# Substitutions in a minibinder against HypA

The target is the hydrogenase maturation factor HypA from Lachnospiraceae.

Target sequence: MHELGIVFHIAKKVESIAVENHVSHVAKVVLEIGEVSTVVPSYLEDCWKWKCTKSGILKDCALEIEMIPAVTFCEDCEKTYGTVEHGKTCPYCGSEHTYLVQGNEHTIKEIVVYEEDRDDNVDEKAENHALEEIEHEDNGAMPIAEETSKKAESFEE

Starting binder sequence: QDEWEFNGGVLRYYEDDNVLILAFRLEDNTFRLRIIEFTDDLSDEVLRRAAEAFEEFLRERRR

The two are predicted to dock like this:
Amino acid sequence: MHELGIVFHIAKKVESIAVENHVSHVAKVVLEIGEVSTVVPSYLEDCWKWKCTKSGILKDCALEIEMIPAVTFCEDCEKTYGTVEHGKTCPYCGSEHTYLVQGNEHTIKEIVVYEEDRDDNVDEKAENHALEEIEHEDNGAMPIAEETSKKAESFEE
Amino acid sequence: QDEWEFNGGVLRYYEDDNVLILAFRLEDNTFRLRIIEFTDDLSDEVLRRAAEAFEEFLRERRR
């Protein structure tokens, strides 16, 4: 995979998300890059720097790369193992019925924006959905919506 | 398009794109958009990943 092609793809997605969220500038993009993705981080960073000179939304946008270790799952013994060390063959049972669980990523994890570069007034339509009573449809791990959602600001302390 | 509020953040579901975006405001005058893409329906596993991202954000805010 070519780092410049990845940068064009990522930049297009970031710009689309920025426009949809009424963001005029993006301060930083955090990427997840897999250990076995064959991406060279320094080349990706160079391509990113160049791409940012061509985009007003991405002008001076920093790139942060988080490397993701490669992990493989064996369907026969239901254990995981390090992909680089053992490849497609399970070290526990010798099975080849295995698949990569993680380690081939080049995905956007997070976009960072300064407050002054976001238009809160236009975002009120999306916030109106957040201000509406939210149904309690979460399944376990999600917070209970009634009291918690109305008290979102009270947590920061 | 469903939305959920958490302490200090908002979760938005973009059904047409199979994307959840968690939007968090931090004390350093930044606004963070955490993106969770998935290939299937909005499942308990996807929501668990969102909850983990939210907990990660809360830990960062306390630092």
């Amino acid at each position: 995979m070519h780092e410049l092609g990845i940068v064009f793809h990522i930049a297009k997605k970031v710009e689309s998300i920025a426009v949809e969220n009424h963001v005029s500038h993006v301060a930083k993009v955090v990427l997840e890059i897999g250990e076995v993705s064959t991406v060279v981080p320094s080349y990706l960073e160079d391509c990113w720097k160049w791409k940012c000179t061509k985009s007003g939304i991405l002008k001076d946008c920093a790139l942060e790369i988080e490397m993701i270790p490669a992990v493989t799952f064996c369907e026969d013994c239901e254990k995981t193992y390090g992909t680089v060390e053992h490849g497609k063959t399970c070290p526990y049972c010798g099975s080849e019925h295995t698949y990569l669980v993680q380690g081939n990523e080049h995905t956007i994890k997070e976009i960072v924006v300064y407050e002054e570069d976001r238009d809160d007034n236009v975002d009120e339509k999306a916030e109106n959905h957040a201000l509406e009573e939210i149904e309690h449809e979460d399944n376990g791990a999600m917070p209970i919506a009634e009291e918690t959602s109305k008290k979102a600001e009270s947590f920061e302390e | 398009q469903d939305e959920w509020e958490f302490n200090g953040g908002v979760l938005r579901y973009y059904e047409d794109d199979n994307v959840l975006i968690l939007a968090f405001r931090l004390e350093d005058n930044t606004f963070r958009l955490r993106i969770i893409e998935f290939t299937d329906d909005l499942s308990d596993e996807v929501l668990r990943r969102a909850a983990e991202a939210f907990e990660e954000f809360l830990r960062e805010r306390r630092r």

Every structure and every effect on binding described here is computed, not measured.

## E5I

E5I, in the binder's first strand, underperforms the starting design in silico. Glu5 only grazes the target's Lys150, yet with isoleucine there the binder can no longer be placed reliably. So faint a contact does not explain the result. The starting design remains the template, the best design so far and the basis for the next mutant.

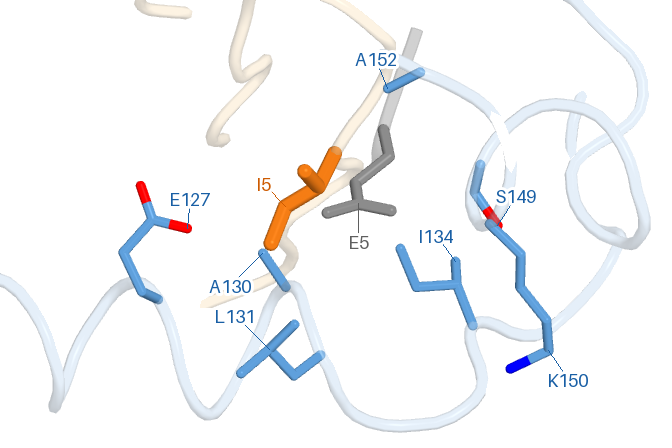
E5I on the template's pose near target Lys150, with the old side chain gray, the new one orange and target residues blue. Here and below, any dashes link polar atoms that lie close in one sampled model; some don't hold up in repeat predictions, and the text doesn't count them.

## E5L/N7V/R32Y

The E5L/N7V/R32Y mutant is inferior by the score, and its position on the target is uncertain. In the template, Glu5 and the loop residue Asn7 merely brush the target. Arg32, in strand 4, lies against the target's Val112 and forms a salt bridge with its Glu110. Tyrosine cannot supply that positive charge, a plausible cost, although the other substitutions may contribute.

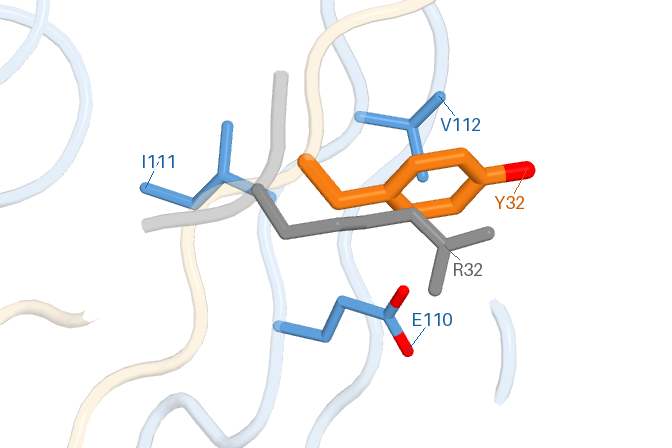
R32Y with target Glu110, Ile111 and Val112.

## T30V

T30V brings a predicted loss. The binder's Thr30, in strand 4, rests against the target's Val112 and Tyr114, while the mutant finds no dependable pose. Valine has nearly the same shape as threonine, with a methyl in place of the hydroxyl. This suggests that the hydroxyl matters even beside hydrophobic neighbors.

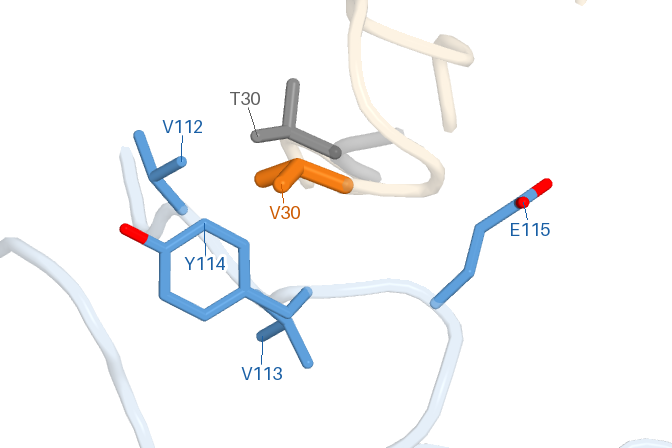
T30V on the template's pose beside target Val112 and Tyr114.

## F31L

With F31L, also in strand 4, the score is essentially unchanged. The binder's Phe31 touches the target's Arg118, whereas leucine leans on its Val113. The pose shifts and binder Leu33 loses contact with target Asn21, but the backbone hydrogen bond from position 31 to Val113 survives. That bond needs no particular side chain, which may explain the tolerance. The template keeps Phe31.

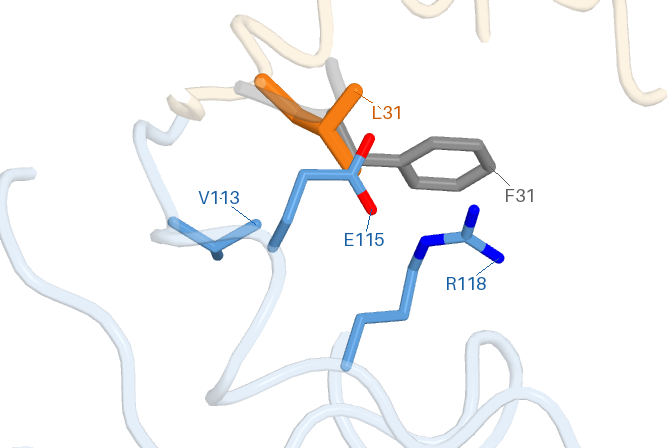
F31L with target Val113, Glu115 and Arg118.

## F6L/L33V/E37V

F6L/L33V/E37V underperforms in silico, with no trustworthy placement. The binder's Phe6, in strand 1, has no stable target contact to lose. In strand 4, however, Leu33 nestles against the target's Asn21 and Ile111, and Glu37 forms a salt bridge with its Lys13. Valine shortens the first side chain and removes the charge of the second, so either could be responsible.

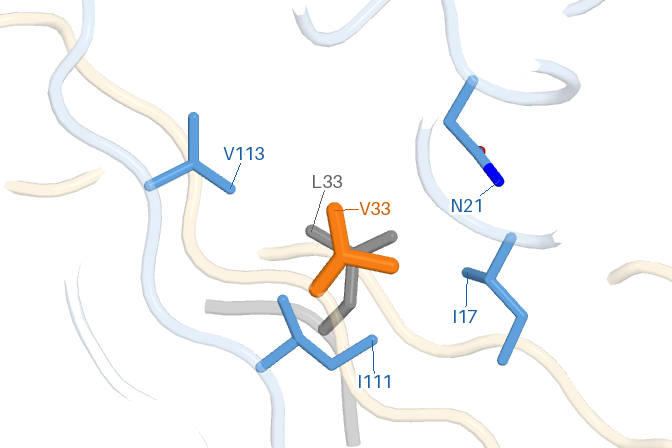
L33V on the template's pose near target Ile17, Asn21, Ile111 and Val113.

## Y14M/V19M/I35V

Y14M/V19M/I35V is superior by the score and becomes the template. In binder strand 2, Tyr14 touches the target's Glu20, and methionine adds its Ile17. In strand 3, Val19 has no steady partner, but the longer Met19 reaches target Lys13 and Ile17. In strand 4, Val35 keeps the contact with Ile17 and the backbone hydrogen bond to target Lys109, while trading Glu110 and Ile111 for Ile108.

The pose shifts, and all three new side chains meet at the target's helical Ile17. Better hydrophobic cover there is a reasonable explanation, though no single substitution can take the credit.

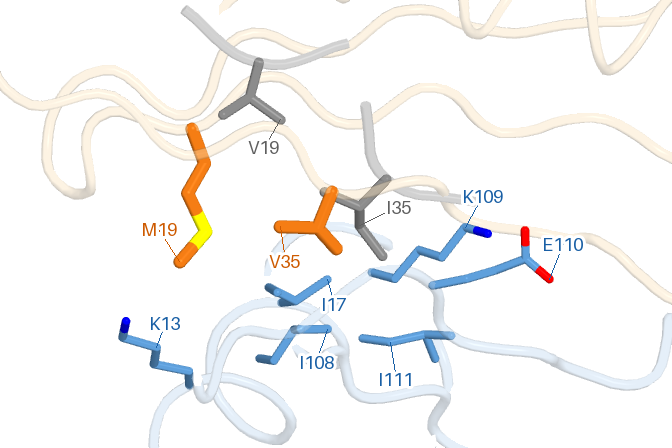
I35V and V19M with target Lys13, Ile17, Ile108 and Lys109.

## W4F/V10I/D41E

W4F/V10I/D41E performs on a par with the template in silico and is not carried forward. Binder positions 4, in strand 1, and 41, in a loop, lack steady target contacts before and after. Position 10, in strand 2, swaps a glancing contact with target Arg118 for one with Asp123 as the pose shifts. Conservative changes at the margins seem to matter little here.

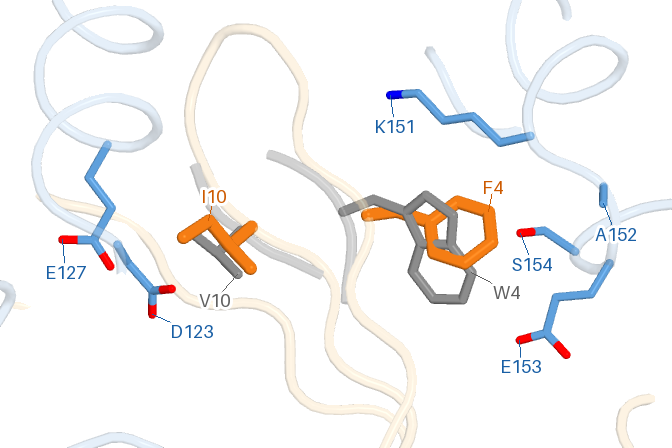
W4F and V10I near target Asp123, Glu127 and Ala152, with the old binder laid onto the new pose.

## E37K

E37K produces a large predicted loss. The binder's Glu37 in strand 4 forms a salt bridge with the target's Lys13, and the mutant has no reliable pose. Lysine presumably turns that attraction into repulsion. Because this substitution stands alone, it is good evidence that the charge at position 37 matters.

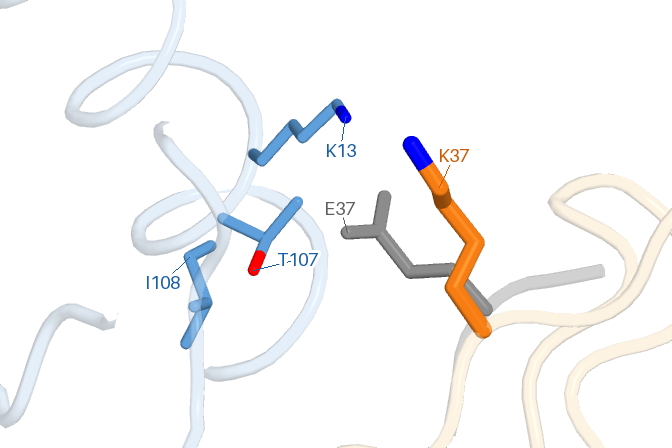
E37K on the template's pose beside target Lys13, Thr107 and Ile108.

## F31R

F31R gives neither a predicted gain nor a loss. In this template, the binder's Phe31 lies against the target's Glu115 and Arg118. Arginine contacts target Val113 instead, in a different pose, and retains the backbone hydrogen bond to it. As with leucine, the strand pairing appears to count for more than the side chain. Phe31 stays.

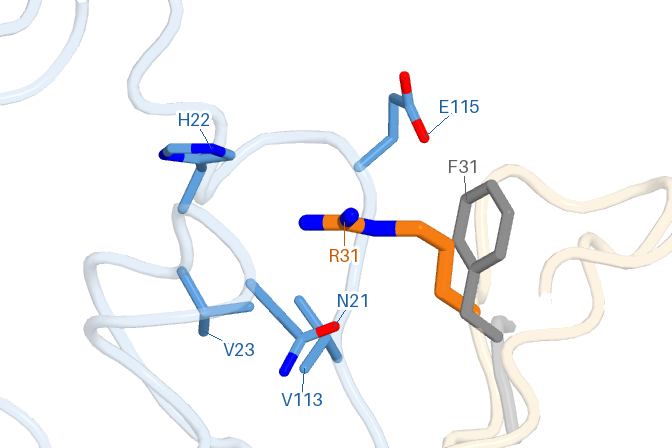
F31R near target Val113 and Glu115, with the old binder laid onto the new pose.

## F6H/E37R/L58M

F6H/E37R/L58M is far inferior by the score and cannot be positioned with confidence. The binder's Phe6 only skims target His136, Glu137 and Met142, and Leu58 in the binder's helix has no stable target contact. E37R is the likeliest cause, since it again puts a positive charge where glutamate pairs with the target's Lys13.

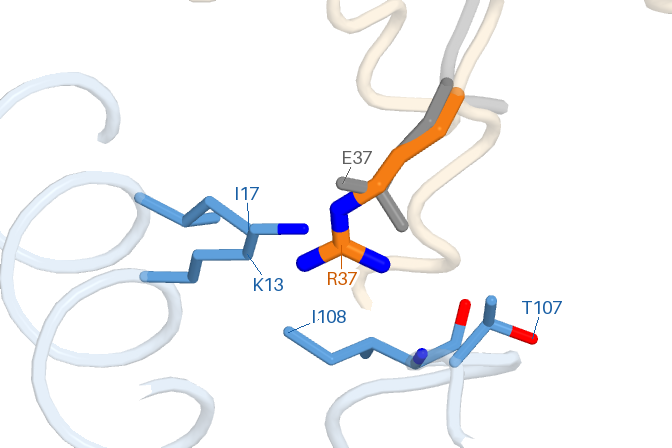
E37R on the template's pose near target Lys13, Ile17 and Ile108.

## F24Y

F24Y, in binder strand 3, outperforms the template by a wide margin in silico and replaces it. Phe24 has no steady target contact, whereas Tyr24 forms a hydrogen bond with Glu157, the target's last residue. The added hydroxyl offers a polar anchor while preserving the ring. The pose also shifts, and binder Arg25 loses its packing against target Glu115, so the new bond may be only part of the explanation.

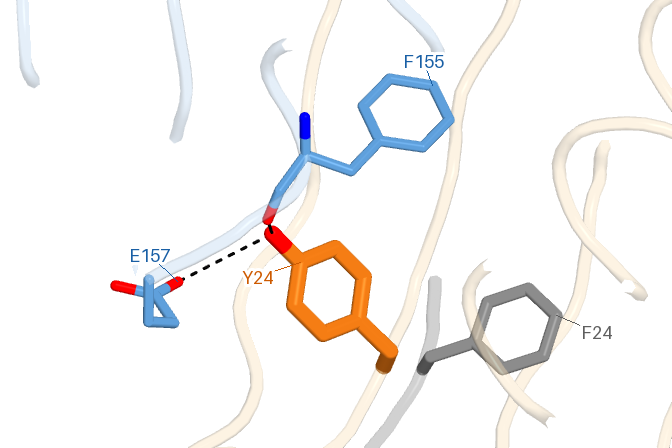
F24Y with target Phe155 and Glu157, with the old binder laid onto the new pose.

## D16M/R32K

For D16M/R32K, the predicted loss is large. Asp16, in a binder loop, has no regular partner, while methionine reaches the target's Ser16, Ile17 and Glu20 in a different pose. In strand 4, Arg32 forms salt bridges with target Glu110 and Glu157, but lysine keeps only the first. Arginine's broad charged group may be better at engaging both, though the two substitutions cannot be separated here.

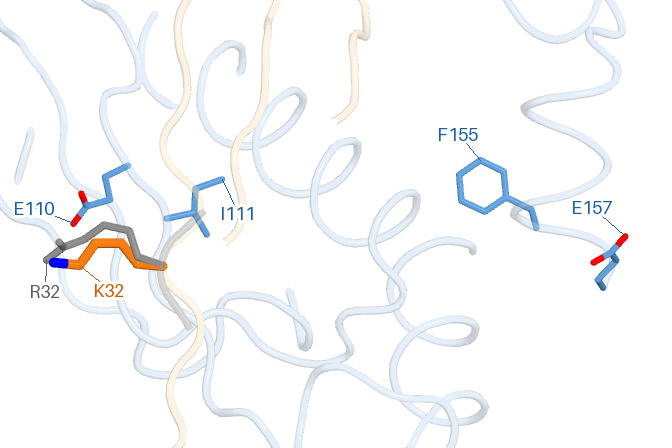
R32K with target Glu110 and Glu157.

## E55I

E55I, in the binder's helix, is inferior by the score. Neither glutamate nor isoleucine makes a lasting target contact, although the pose shifts. The contacts leave this outcome unexplained.

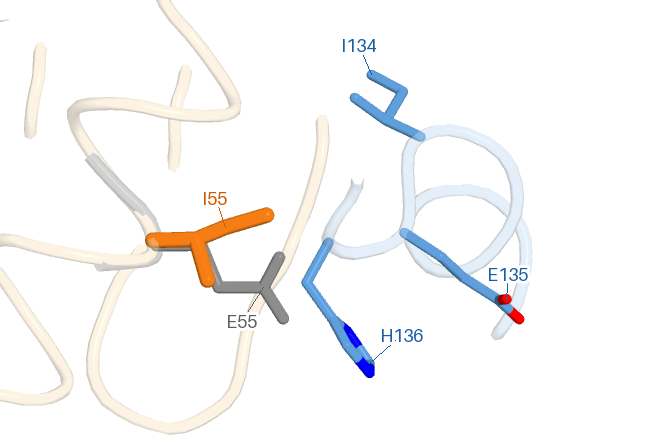
E55I near target Ile134, Glu135 and His136, with the old binder laid onto the new pose.

## L11V/E27T/T30I

The L11V/E27T/T30I mutant underperforms in silico. Binder positions 11, in strand 2, and 27, in a loop, have no steady target contacts in either design. Ile30 retains the contact with target Tyr114 but loses the one with Val112. As the pose shifts, binder Phe31 leaves target Glu115, and binder Arg25 approaches the like-charged target Arg118. The earlier T30V result makes position 30 the main suspect.

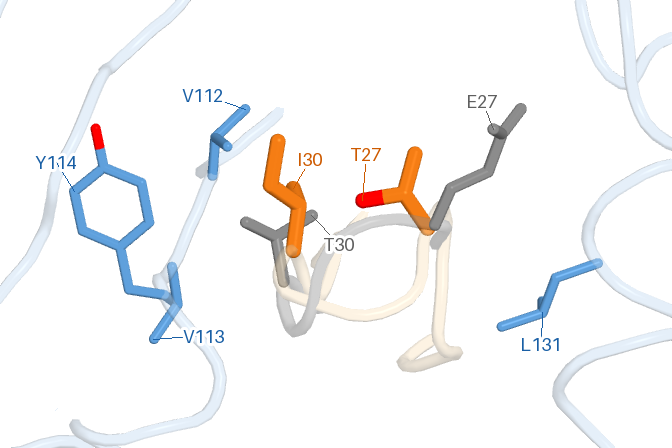
T30I and E27T near target Val112, Tyr114 and Leu131, with the old binder laid onto the new pose.

## D16M/L33F

D16M/L33F falls far below the template by the score. In a different pose, the binder's Met16 again reaches target Ser16, Ile17 and Glu20. Phe33 keeps leucine's contacts with target Asn21 and Ile111 and adds Ile17, Val23 and Val113. More contact evidently does not guarantee a better design. Both mutants carrying D16M fare badly, which casts suspicion on it without isolating it.

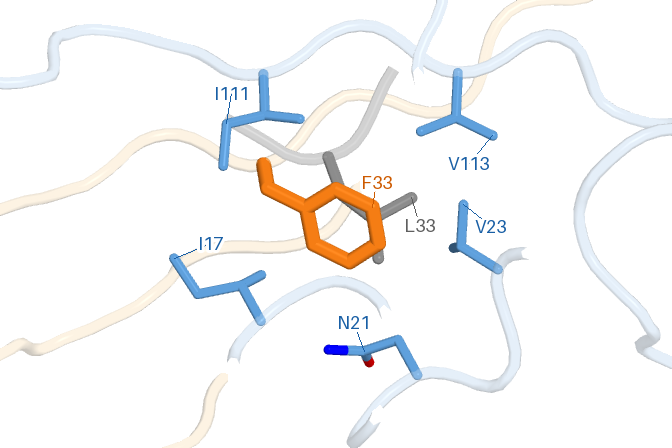
L33F among target Ile17, Asn21, Val23, Ile111 and Val113, with the old binder laid onto the new pose.

## N29K/L33F

N29K/L33F yields a predicted gain and becomes the template. At the start of binder strand 4, Lys29 makes the same backbone hydrogen bond to target Glu115 as asparagine does. Phe33 keeps the backbone bond to target Ile111 and, in a different pose, extends its packing from Asn21 and Ile111 to Val113 and Arg118.

The larger ring may fill this site better, and lysine may suit the acidic surroundings, but neither is tested alone. Since Phe33 is acceptable here, the preceding loss more likely stems from Met16 or from that particular combination.

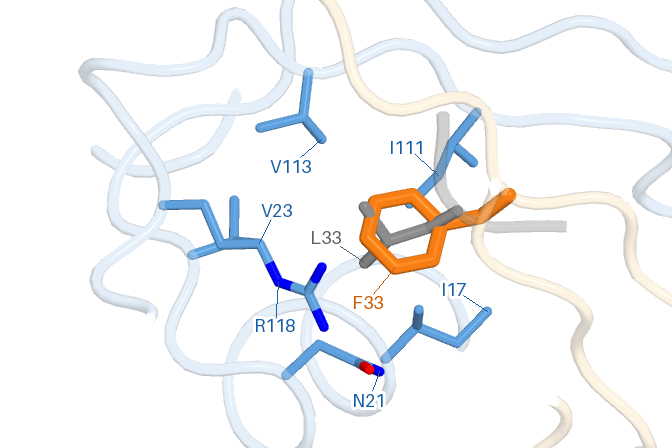
L33F with target Asn21, Ile111, Val113 and Arg118.

## T30I

On its own, T30I underperforms heavily in silico. Binder position 30 again keeps target Tyr114 and loses Val112, and the pose shifts. The binder's Arg25 loses its packing against target Glu115, Arg32 leaves target Val112, and Arg34 loses its hydrogen bond to the backbone of target Lys109. Valine and isoleucine both lack threonine's hydroxyl, suggesting that a small polar side chain helps seat this strand.

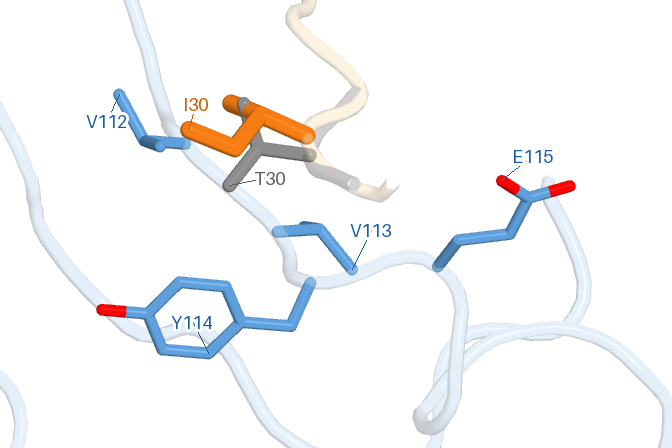
T30I beside target Val112, Val113 and Tyr114.

## The final design

The best design overall carries Y14M/V19M/F24Y/N29K/L33F/I35V. It is far superior to the starting design by the score, and its interface is predicted with confidence.

Final binder sequence: QDEWEFNGGVLRYMEDDNMLILAYRLEDKTFRFRVIEFTDDLSDEVLRRAAEAFEEFLRERRR

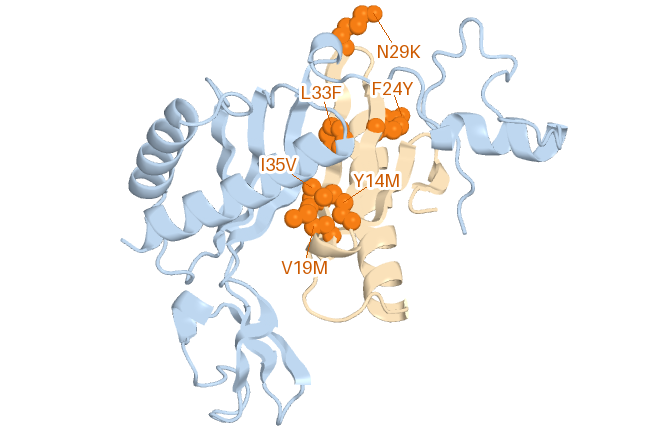
The final complex, with the target pale blue, the binder pale orange and the side chains that differ from the start as orange spheres.

## What the predictions favor

The predictions favor a binder that pairs edge to edge with the target's strand, with binder positions 29, 31, 33 and 35 making backbone hydrogen bonds to target Glu115, Val113, Ile111 and Lys109. Position 31 accepts phenylalanine, leucine or arginine, whereas position 30 prefers threonine. Hydrophobic side chains suit the adjoining surface: binder Met14, Met19, Ile21 and Val35 surround target Ile17, and Phe33, introduced with Lys29, covers target Ile111 and Val113.

Complementary charges frame this core. Binder Glu37 pairs with target Lys13, Arg32 and Arg61 with Glu110, Arg12 with Glu20, and Arg25 with Glu115 and Asp120. Tyrosine is strongly favored over phenylalanine at binder position 24, although its bond to target Glu157 is not among the final contacts.

The clearest things to avoid in the binder are a positive charge at position 37, valine or isoleucine at 30, and isoleucine at 5 or 55. Methionine at 16 and replacements for Arg32 also look unfavorable, though they appear only alongside other substitutions.